# Shaping a minibinder against a peptidase A2 domain

A valine on a loop of the target, with a threonine and two glutamates following it in the chain, was the landmark of this binding site. The target was a peptidase A2 domain-containing protein from Chloroflexota, possibly just one domain of it, and the binder was a 69-residue minibinder.

Target sequence: MSEAYSRSARPAMPALHVRLYSSDTERSTESLPALVDTGADATIVPIRRLLEIGAEETAPGWLRGITGERLPVALYFIDIRLDHLAIPGVRVIASVTEEFILLGRDVLNKLPLLLDGPQQQTEVLDDVTANRLRARREP

Starting binder: MKLTFEEYERELRKEFKKLFKKYPSVKGTIYIIRETFPVYPDLKSDDKEDAKKFLLELHDIILEVKKKQ

A model of the two together, with the target as the first chain:
């Protein structure tokens, strides 16, 4: 199923809908828009959503700032769910700045994604389609 | 009509002081980064409910001040 890019950014960014789930509390969010950011190492989640599902903070982590300084970050352990696919045990960075979920490569590298820029559609490919495309890369 | 980084930081620091007074169990430092203005709290508290409330209010404050940019 394809999803339209988000126009919350200019130029528009690829986007998906996800649910956030905590196995500790067995609570989930509703379906939420998430921006696809292949430039990001890690997934960033607004703190409100992590607290809503009662996700537990893990040991702190660190980000490297633009000037090279290390900044402490709070990490939370959650599952990220799409329609019929789940990515368990993601250590996400809590944000008090961002309004939107930013999906980084920790999540994106586990998804067969199609980014159709001219149509501004993002799609998580099913196994049949993904395998067909992989076969085409080799003679 | 738009805030400079210095005005933005000054306004946030006023609100942070109020927030620390409201939740005396919450201690720590809040980092503000000049370039894209992200905010990184480094907090400690022995009262988990106060820490949760602090973080929720902190996020609301930051979003409200960002609207002035």
């Amino acid at each position: 199923m394809s999803e339209a890019y988000s126009r919350s950014a200019r130029p528009a960014m690829p986007a998906l809908h996800v649910r956030l789930y905590s196995s500790d509390t067995e609570r989930s969010t509703e379906s939420l828009p998430a921006l696809v950011d292949t430039g990001a190492d890690a997934t960033i989640v607004p703190i409100r959503r992590l607290l809503e599902i009662g996700a537990e903070e893990t040991a702190p982590g660190w980000l490297r700032g633009i000037t090279g300084e290390r900044l402490p970050v709070a990490l939370y352990f959650i599952d990220i769910r799409l329609d019929h696919l789940a990515i368990p045990g993601v250590r996400v960075i809590a944000s008090v700045t961002e309004e939107f979920i930013l999906l980084g490569r920790d999540v994106l590298n586990k998804l067969p994604l199609l980014l159709d820029g001219p149509q501004q559609q993002t799609e998580v490919l099913d196994d049949v389609t993904a395998n067909r495309l992989r076969a085409r890369r080799e003679p | 009509m738009k805030l400079t980084f210095e005005e933005y930081e000054r306004e946030l620091r006023k609100e942070f002081k109020k927030l620390f007074k409201k939740y005396p169990s919450v201690k720590g430092t809040i980092y503000i980064i000049r370039e894209t203005f992200p905010v990184y709290p480094d907090l400690k508290s022995d009262d988990k409910e106060d820490a949760k409330k602090f973080l929720l209010e902190l996020h609301d404050i930051i979003l409200e001040v960002k609207k002035k940019q």

That valine, target V96, met the binder's second strand and second helix. The same binder helix lay against target helix residues I47, R48 and L51, while the binder's strands reached target L63, L71, P72 and V73. Every structure and outcome here was computed, and none was measured. Each trial made substitutions in the baseline, the best design up to that point, and was compared with it.

## Trial 1: D60W+L63H

Both substitutions fell in the binder's second helix, where D60 formed a salt bridge with target R48 and L63 rested against target E99. The variant ranked far worse, and the starting design remained the baseline.

The prediction could not place it reliably on the target. Trading a charge partner of R48 for a bulky indole was a plausible cause, but the histidine may also have contributed.

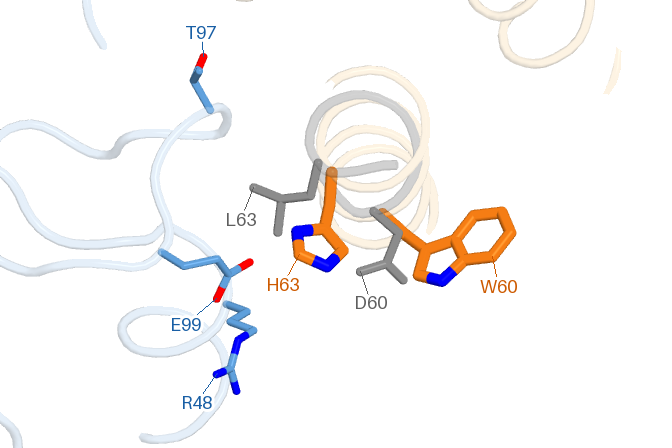
D60W+L63H near target R48, T97 and E99, with old side chains in gray, new ones in orange and target residues in blue. Throughout, dashed lines are the polar contacts of just the one model drawn; the text follows the consensus of the predictions, so the two can differ.

## Trial 2: P38A

Binder P38, in the second strand, only grazed target T97. Alanine brought a large predicted gain and was carried into the new baseline.

A38 touched T97 just as lightly, so contacts did not explain the result. Proline restricts backbone angles and lacks an amide hydrogen, and removing it may have let the strand settle beside V39, whose hydrogen bond to the T97 backbone tied the chains together.

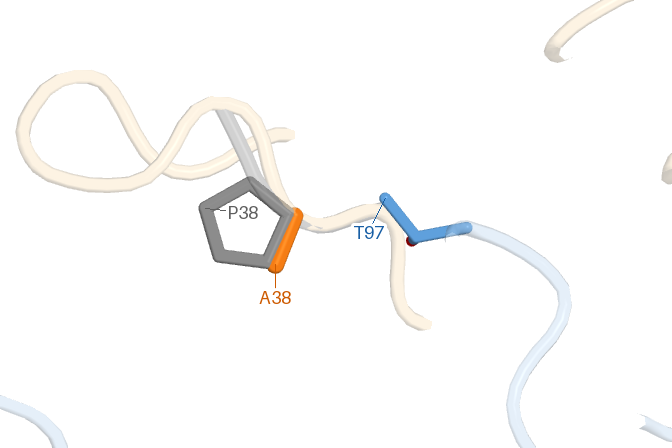
P38A beside target T97.

## Trial 3: V39L

Binder V39 lay against target V96 in addition to making that backbone hydrogen bond with T97. Leucine here was expected to reduce affinity greatly and was not kept.

L39 preserved the hydrogen bond but lost the V96 contact, and binder H59 lost its bond to the backbone of target E98. Valine is short and β-branched, a shape that suits strands. The longer leucine apparently could not fit the same space.

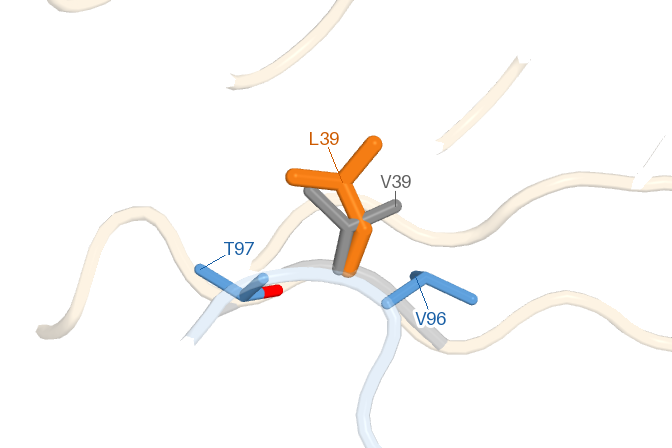
V39L with target V96 and T97.

## Trial 4: A38G+Y40F

In the binder's second strand, A38 brushed target T97, and Y40 sat on target L63, L71 and V73. The pair ranked about level with the baseline, which stayed in place.

F40 reached the same hydrophobic residues, and G38 still skimmed T97. Unless the two effects cancelled, neither the tyrosine hydroxyl nor the alanine methyl mattered much.

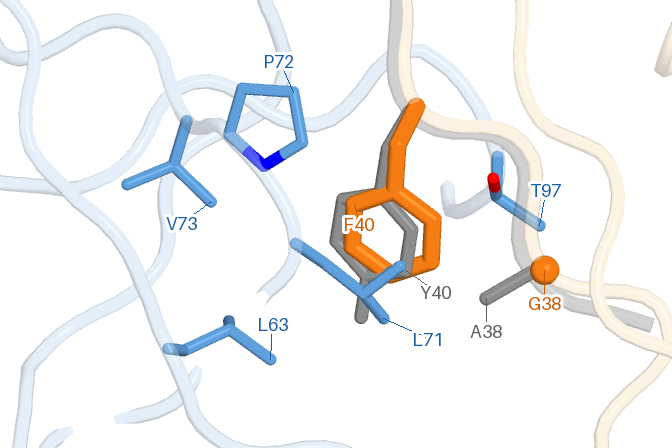
A38G+Y40F with target L63, L71, P72, V73 and T97.

## Trial 5: K52Y+L55F

Binder K52 leaned on target L51, and L55, a helical turn later, touched target I47. A large predicted loss followed, and both substitutions were dropped.

No dependable binding geometry emerged. Two aromatic rings may have crowded the meeting of the helices, and a positive charge was removed as well, but these effects could not be separated.

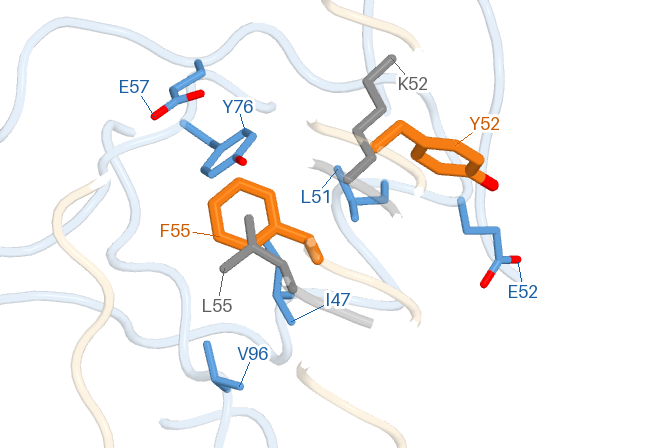
K52Y+L55F near target I47, L51, E52, E57, Y76 and V96.

## Trial 6: A38P+L55I

This trial returned proline to binder position 38, where alanine lightly met target T97, and replaced L55, the partner of target I47. It ranked far worse and left the baseline unchanged.

P38 still grazed T97, while I55 kept I47 and also reached target V96. Given trial 2, the proline could have accounted for the loss by itself. Isoleucine is less favorable than leucine in helices, but its own effect remained unknown.

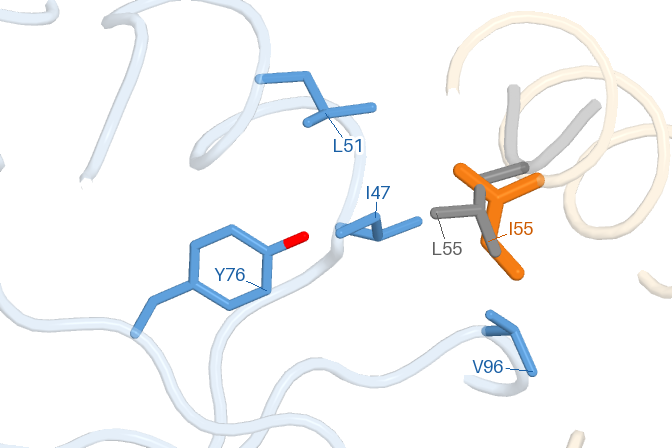
L55I with target I47, L51, Y76 and V96.

## Trial 7: L63V

Binder L63 contacted target E99 near the end of the second helix. Shortening it to valine left predicted affinity essentially unchanged, so leucine stayed.

V63 still met E99. Binder H59 moved its hydrogen bond from the backbone of target E98 to that of V96, and binder I62 picked up target T97. The helix seemed able to adjust to a smaller side chain at little cost.

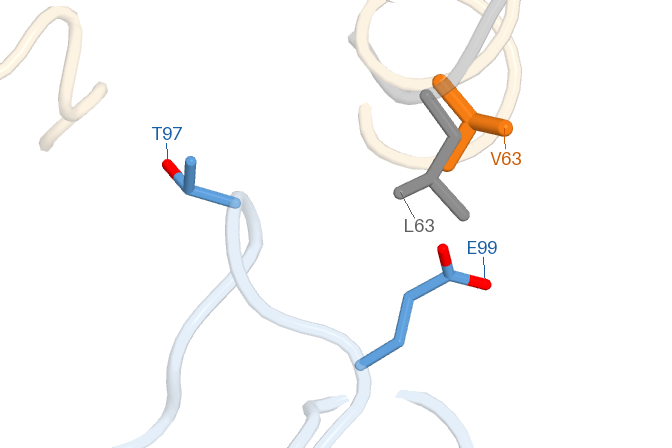
L63V with target T97 and E99.

## Trial 8: A38S

Serine added a hydroxyl at binder position 38, where alanine made only glancing contact with target T97. There was no clear predicted gain or loss, and alanine was retained.

S38 was equally marginal to the interface. This supported the inference that trial 2 had worked by removing proline, with little special about alanine.

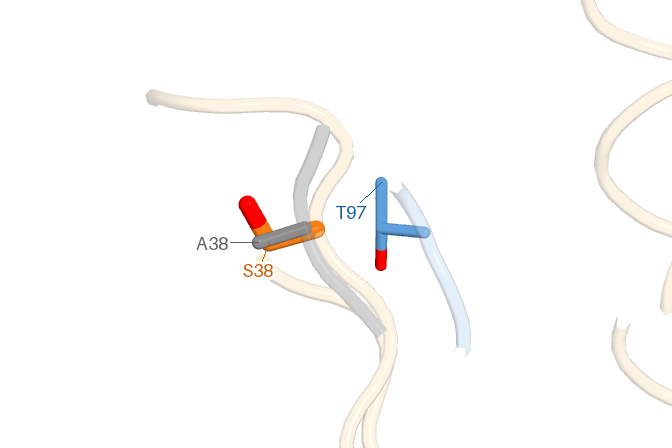
A38S beside target T97.

## Trial 9: K52M

Binder K52, which lay against target L51, became methionine, similar in length but uncharged. The design ranked worse and was set aside.

M52 kept the L51 contact, so the contacts offered no explanation. Lysine can pack with its carbon chain while its charged tip stays in water, and that charge may have suited the nearby target E52 and E57. The tyrosine of trial 5 had also removed it.

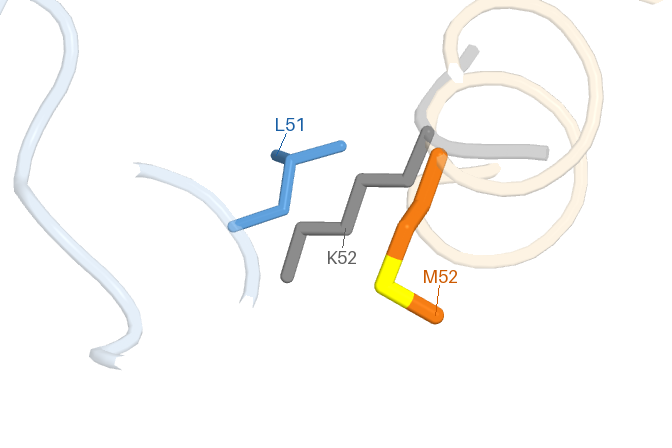
K52M against target L51.

## Trial 10: L56E+L63A

Binder L56 spanned target R48 and L51, and binder L63 touched target E99. Together the substitutions were expected to reduce affinity sharply, and neither was adopted.

The binder's position became too uncertain to read contacts. Glutamate might have paired with R48, but it would also have set a charge against the hydrophobic L51. The tolerance for valine at position 63 made L56E the likelier culprit, although alanine there was never tested alone.

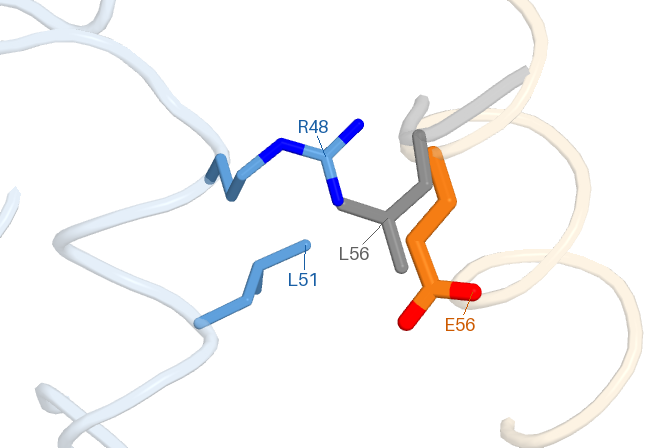
L56E, laid onto the baseline's pose, with target R48 and L51.

## Trial 11: H59Q+I62V

Binder H59 lay against target I47 and V96 and hydrogen-bonded to the E98 backbone, while binder I62 also touched V96. This combination ranked better, and both substitutions joined P38A in the baseline.

Q59 kept I47 and V96 but now bonded to the backbone of target R48. V62 still reached V96, and binder K66 lost a salt bridge with target E98. A flexible amide and a smaller branched neighbor may have fitted more comfortably around V96, though neither could be credited individually.

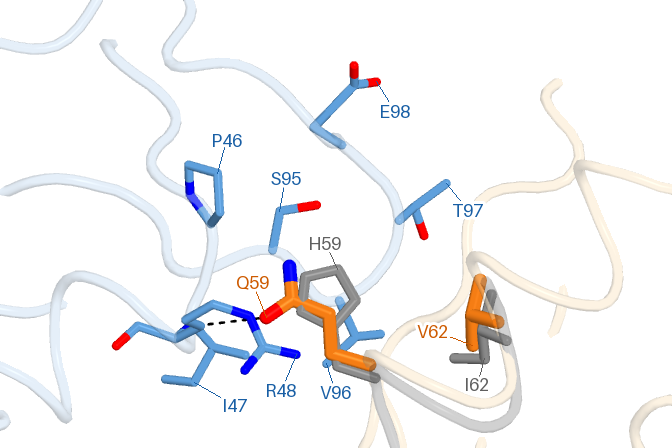
H59Q+I62V among target P46, I47, R48, S95, V96, T97 and E98.

## Trial 12: Y40W+L56F

Binder Y40 covered target L63, L71 and V73, and binder L56 contacted target R48 and L51. Enlarging both produced a predicted loss, so the baseline held.

W40 kept L63 and V73 but exchanged L71 for target I93. F56 retained the leucine's partners, and binder Q59 gained a bond to the target E98 backbone. The shifted ring at position 40 or extra bulk at position 56 could have outweighed the new contacts.

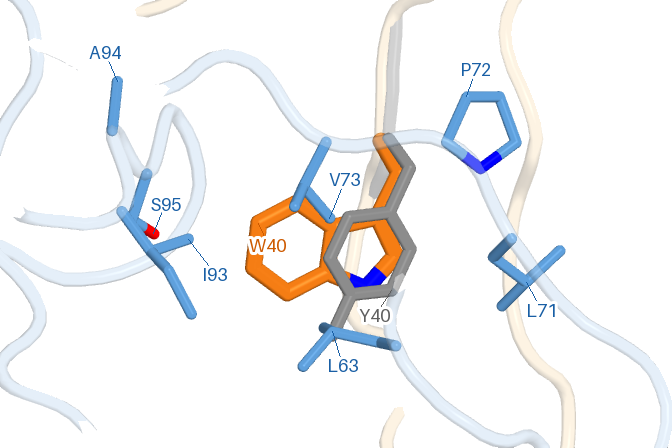
Y40W with target L63, L71, P72, V73, I93, A94 and S95.

## Trial 13: A38G+K66E

Binder A38 skimmed target T97, while K66, late in the second helix, rested on T97 and hydrogen-bonded to its backbone. The variant ranked far below the baseline and was discarded.

E66 only grazed T97, and G38 had no lasting contact. Binder V39 touched T97 but lost its backbone bond, and Y40 lost target L63. Binder E35 left target I66 and came near the like-charged target E69.

Since glycine had seemed tolerable in trial 4, suspicion fell mainly on K66E. Glutamate cannot donate lysine's hydrogen bond, and it may have been repelled by target E98 and E99.

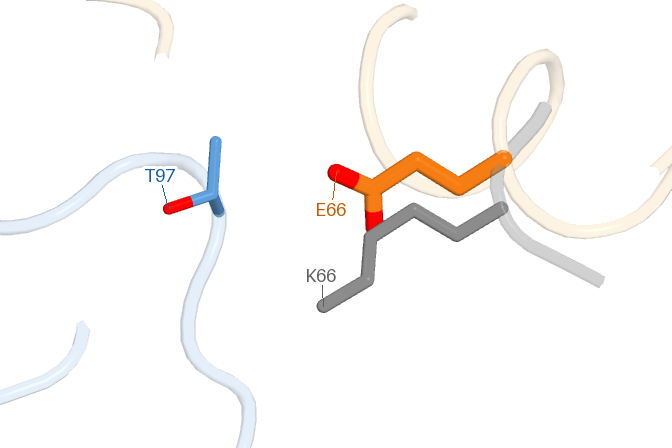
K66E beside target T97.

## Trial 14: L56R

Binder L56, lying across target R48 and L51, was this time replaced on its own. Arginine gave a large predicted loss, and leucine remained.

The model found no convincing way to dock the variant. Arginine probably brought like charge toward R48 while spoiling the hydrophobic contact with L51. With glutamate and phenylalanine also appearing in losing pairs, the position seemed to favor a nonpolar side chain of moderate size.

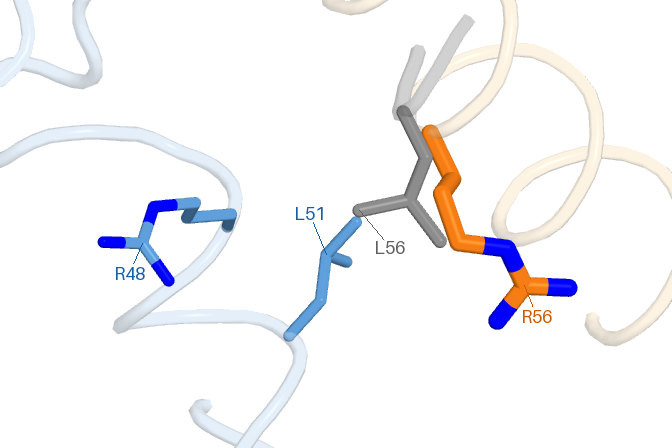
L56R near target R48 and L51.

## Trial 15: I33E

Binder I33, in the first strand, touched target L71. Glutamate was expected to enhance affinity, and it entered the baseline.

E33 kept the L71 contact and added a hydrogen bond to the backbone of target I66. Its methylene groups apparently preserved the packing while its carboxylate reached a backbone donor, something isoleucine could not do.

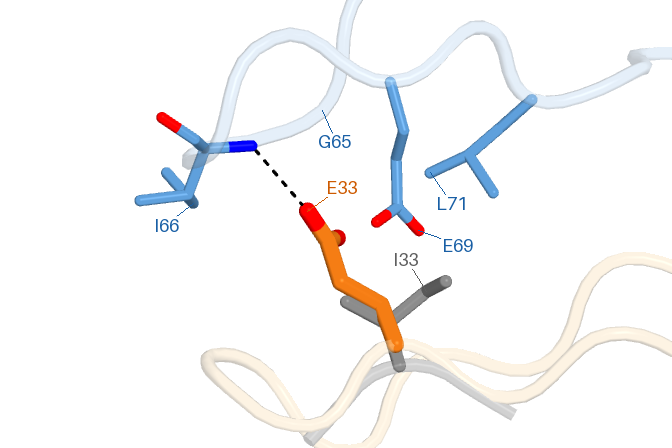
I33E with target G65, I66, E69 and L71.

## Trial 16: A38K

A long, charged lysine replaced binder A38, which had only a faint contact with target T97. The ranking hardly moved, and the baseline kept alanine.

K38 lay more fully against T97. Binder Y31 left target P72 for L71 and a hydrogen bond with E69, and binder E33 settled against target I66. These contacts brought no net benefit, consistent with position 38 accepting varied residues other than proline.

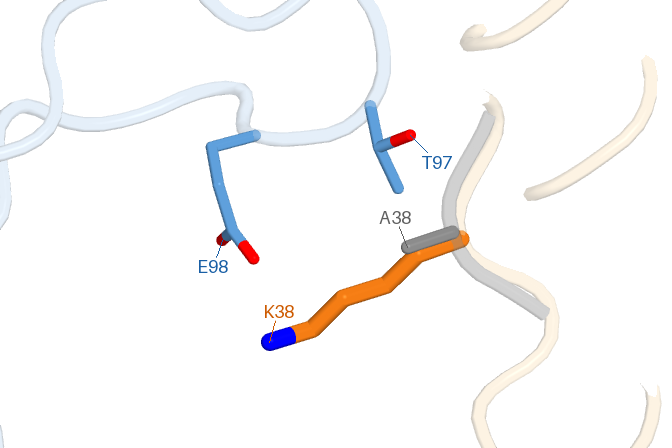
A38K with target T97 and E98.

## Trial 17: D47N

Binder D47 sat in a loop with no persistent target contact. Neutralizing it made no appreciable difference to predicted affinity, and the substitution was not carried forward.

N47 also stayed clear of the target. Binder Y31 again moved from target P72 to L71 and E69. Seeing this shift after two unrelated substitutions suggested that Y31 had alternative placements of similar merit.

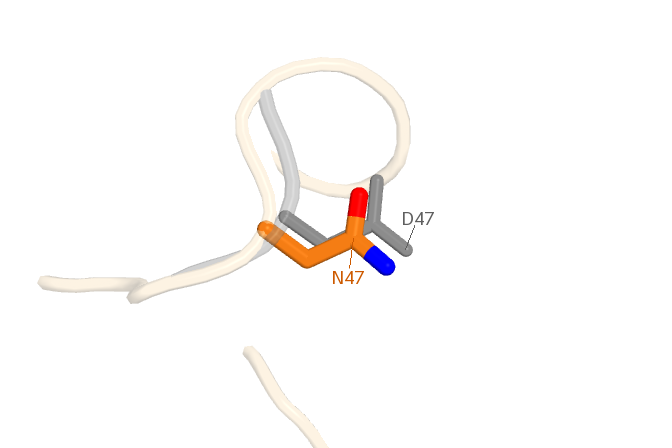
D47N, with no target residue close enough to be drawn.

## The best design

The best design came from trial 15 and carried I33E+P38A+H59Q+I62V. It ranked far better than the start, and its interface was predicted with confidence. In this final model, Q59 hydrogen-bonded to the backbones of both target R48 and E98.

Final binder: MKLTFEEYERELRKEFKKLFKKYPSVKGTIYIERETFAVYPDLKSDDKEDAKKFLLELQDIVLEVKKKQ

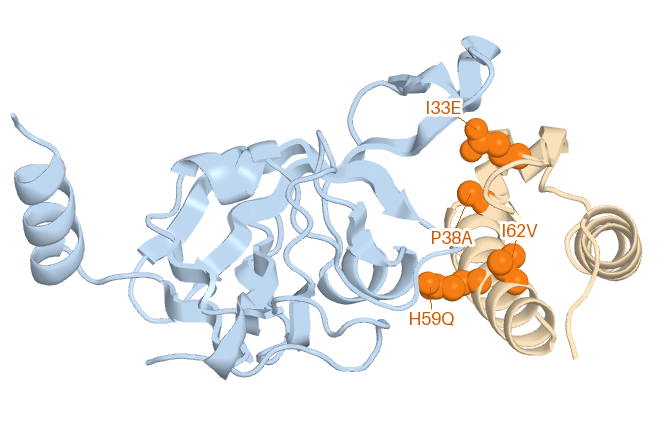
The final complex, with the target in pale blue, the binder in pale orange and side chains that differ from the start as orange spheres.

## What this target wanted

The predictions favored a close hydrophobic fit around target V96, supplied by binder V39, P41, L58 and V62, with Q59 combining packing and backbone hydrogen bonds. Position 39 preferred valine to leucine. Position 38 tolerated small or charged side chains, with proline the one to avoid.

Against the target helix, the favored designs kept leucines at binder positions 55 and 56 and lysine at 52. Arginine at 56 and methionine at 52 were disfavored individually, while variants adding aromatic bulk along this helix lost as pairs. Less certain evidence supported keeping binder D60, the original partner of target R48, and a hydrogen-bond donor such as K66 beside target T97.

On the strand side, the predictions favored a tyrosine or phenylalanine at binder position 40 over target L63, L71 and V73, with tryptophan doubtful. They also favored glutamate at binder position 33, where one side chain could both lie against target L71 and bond to the backbone of I66.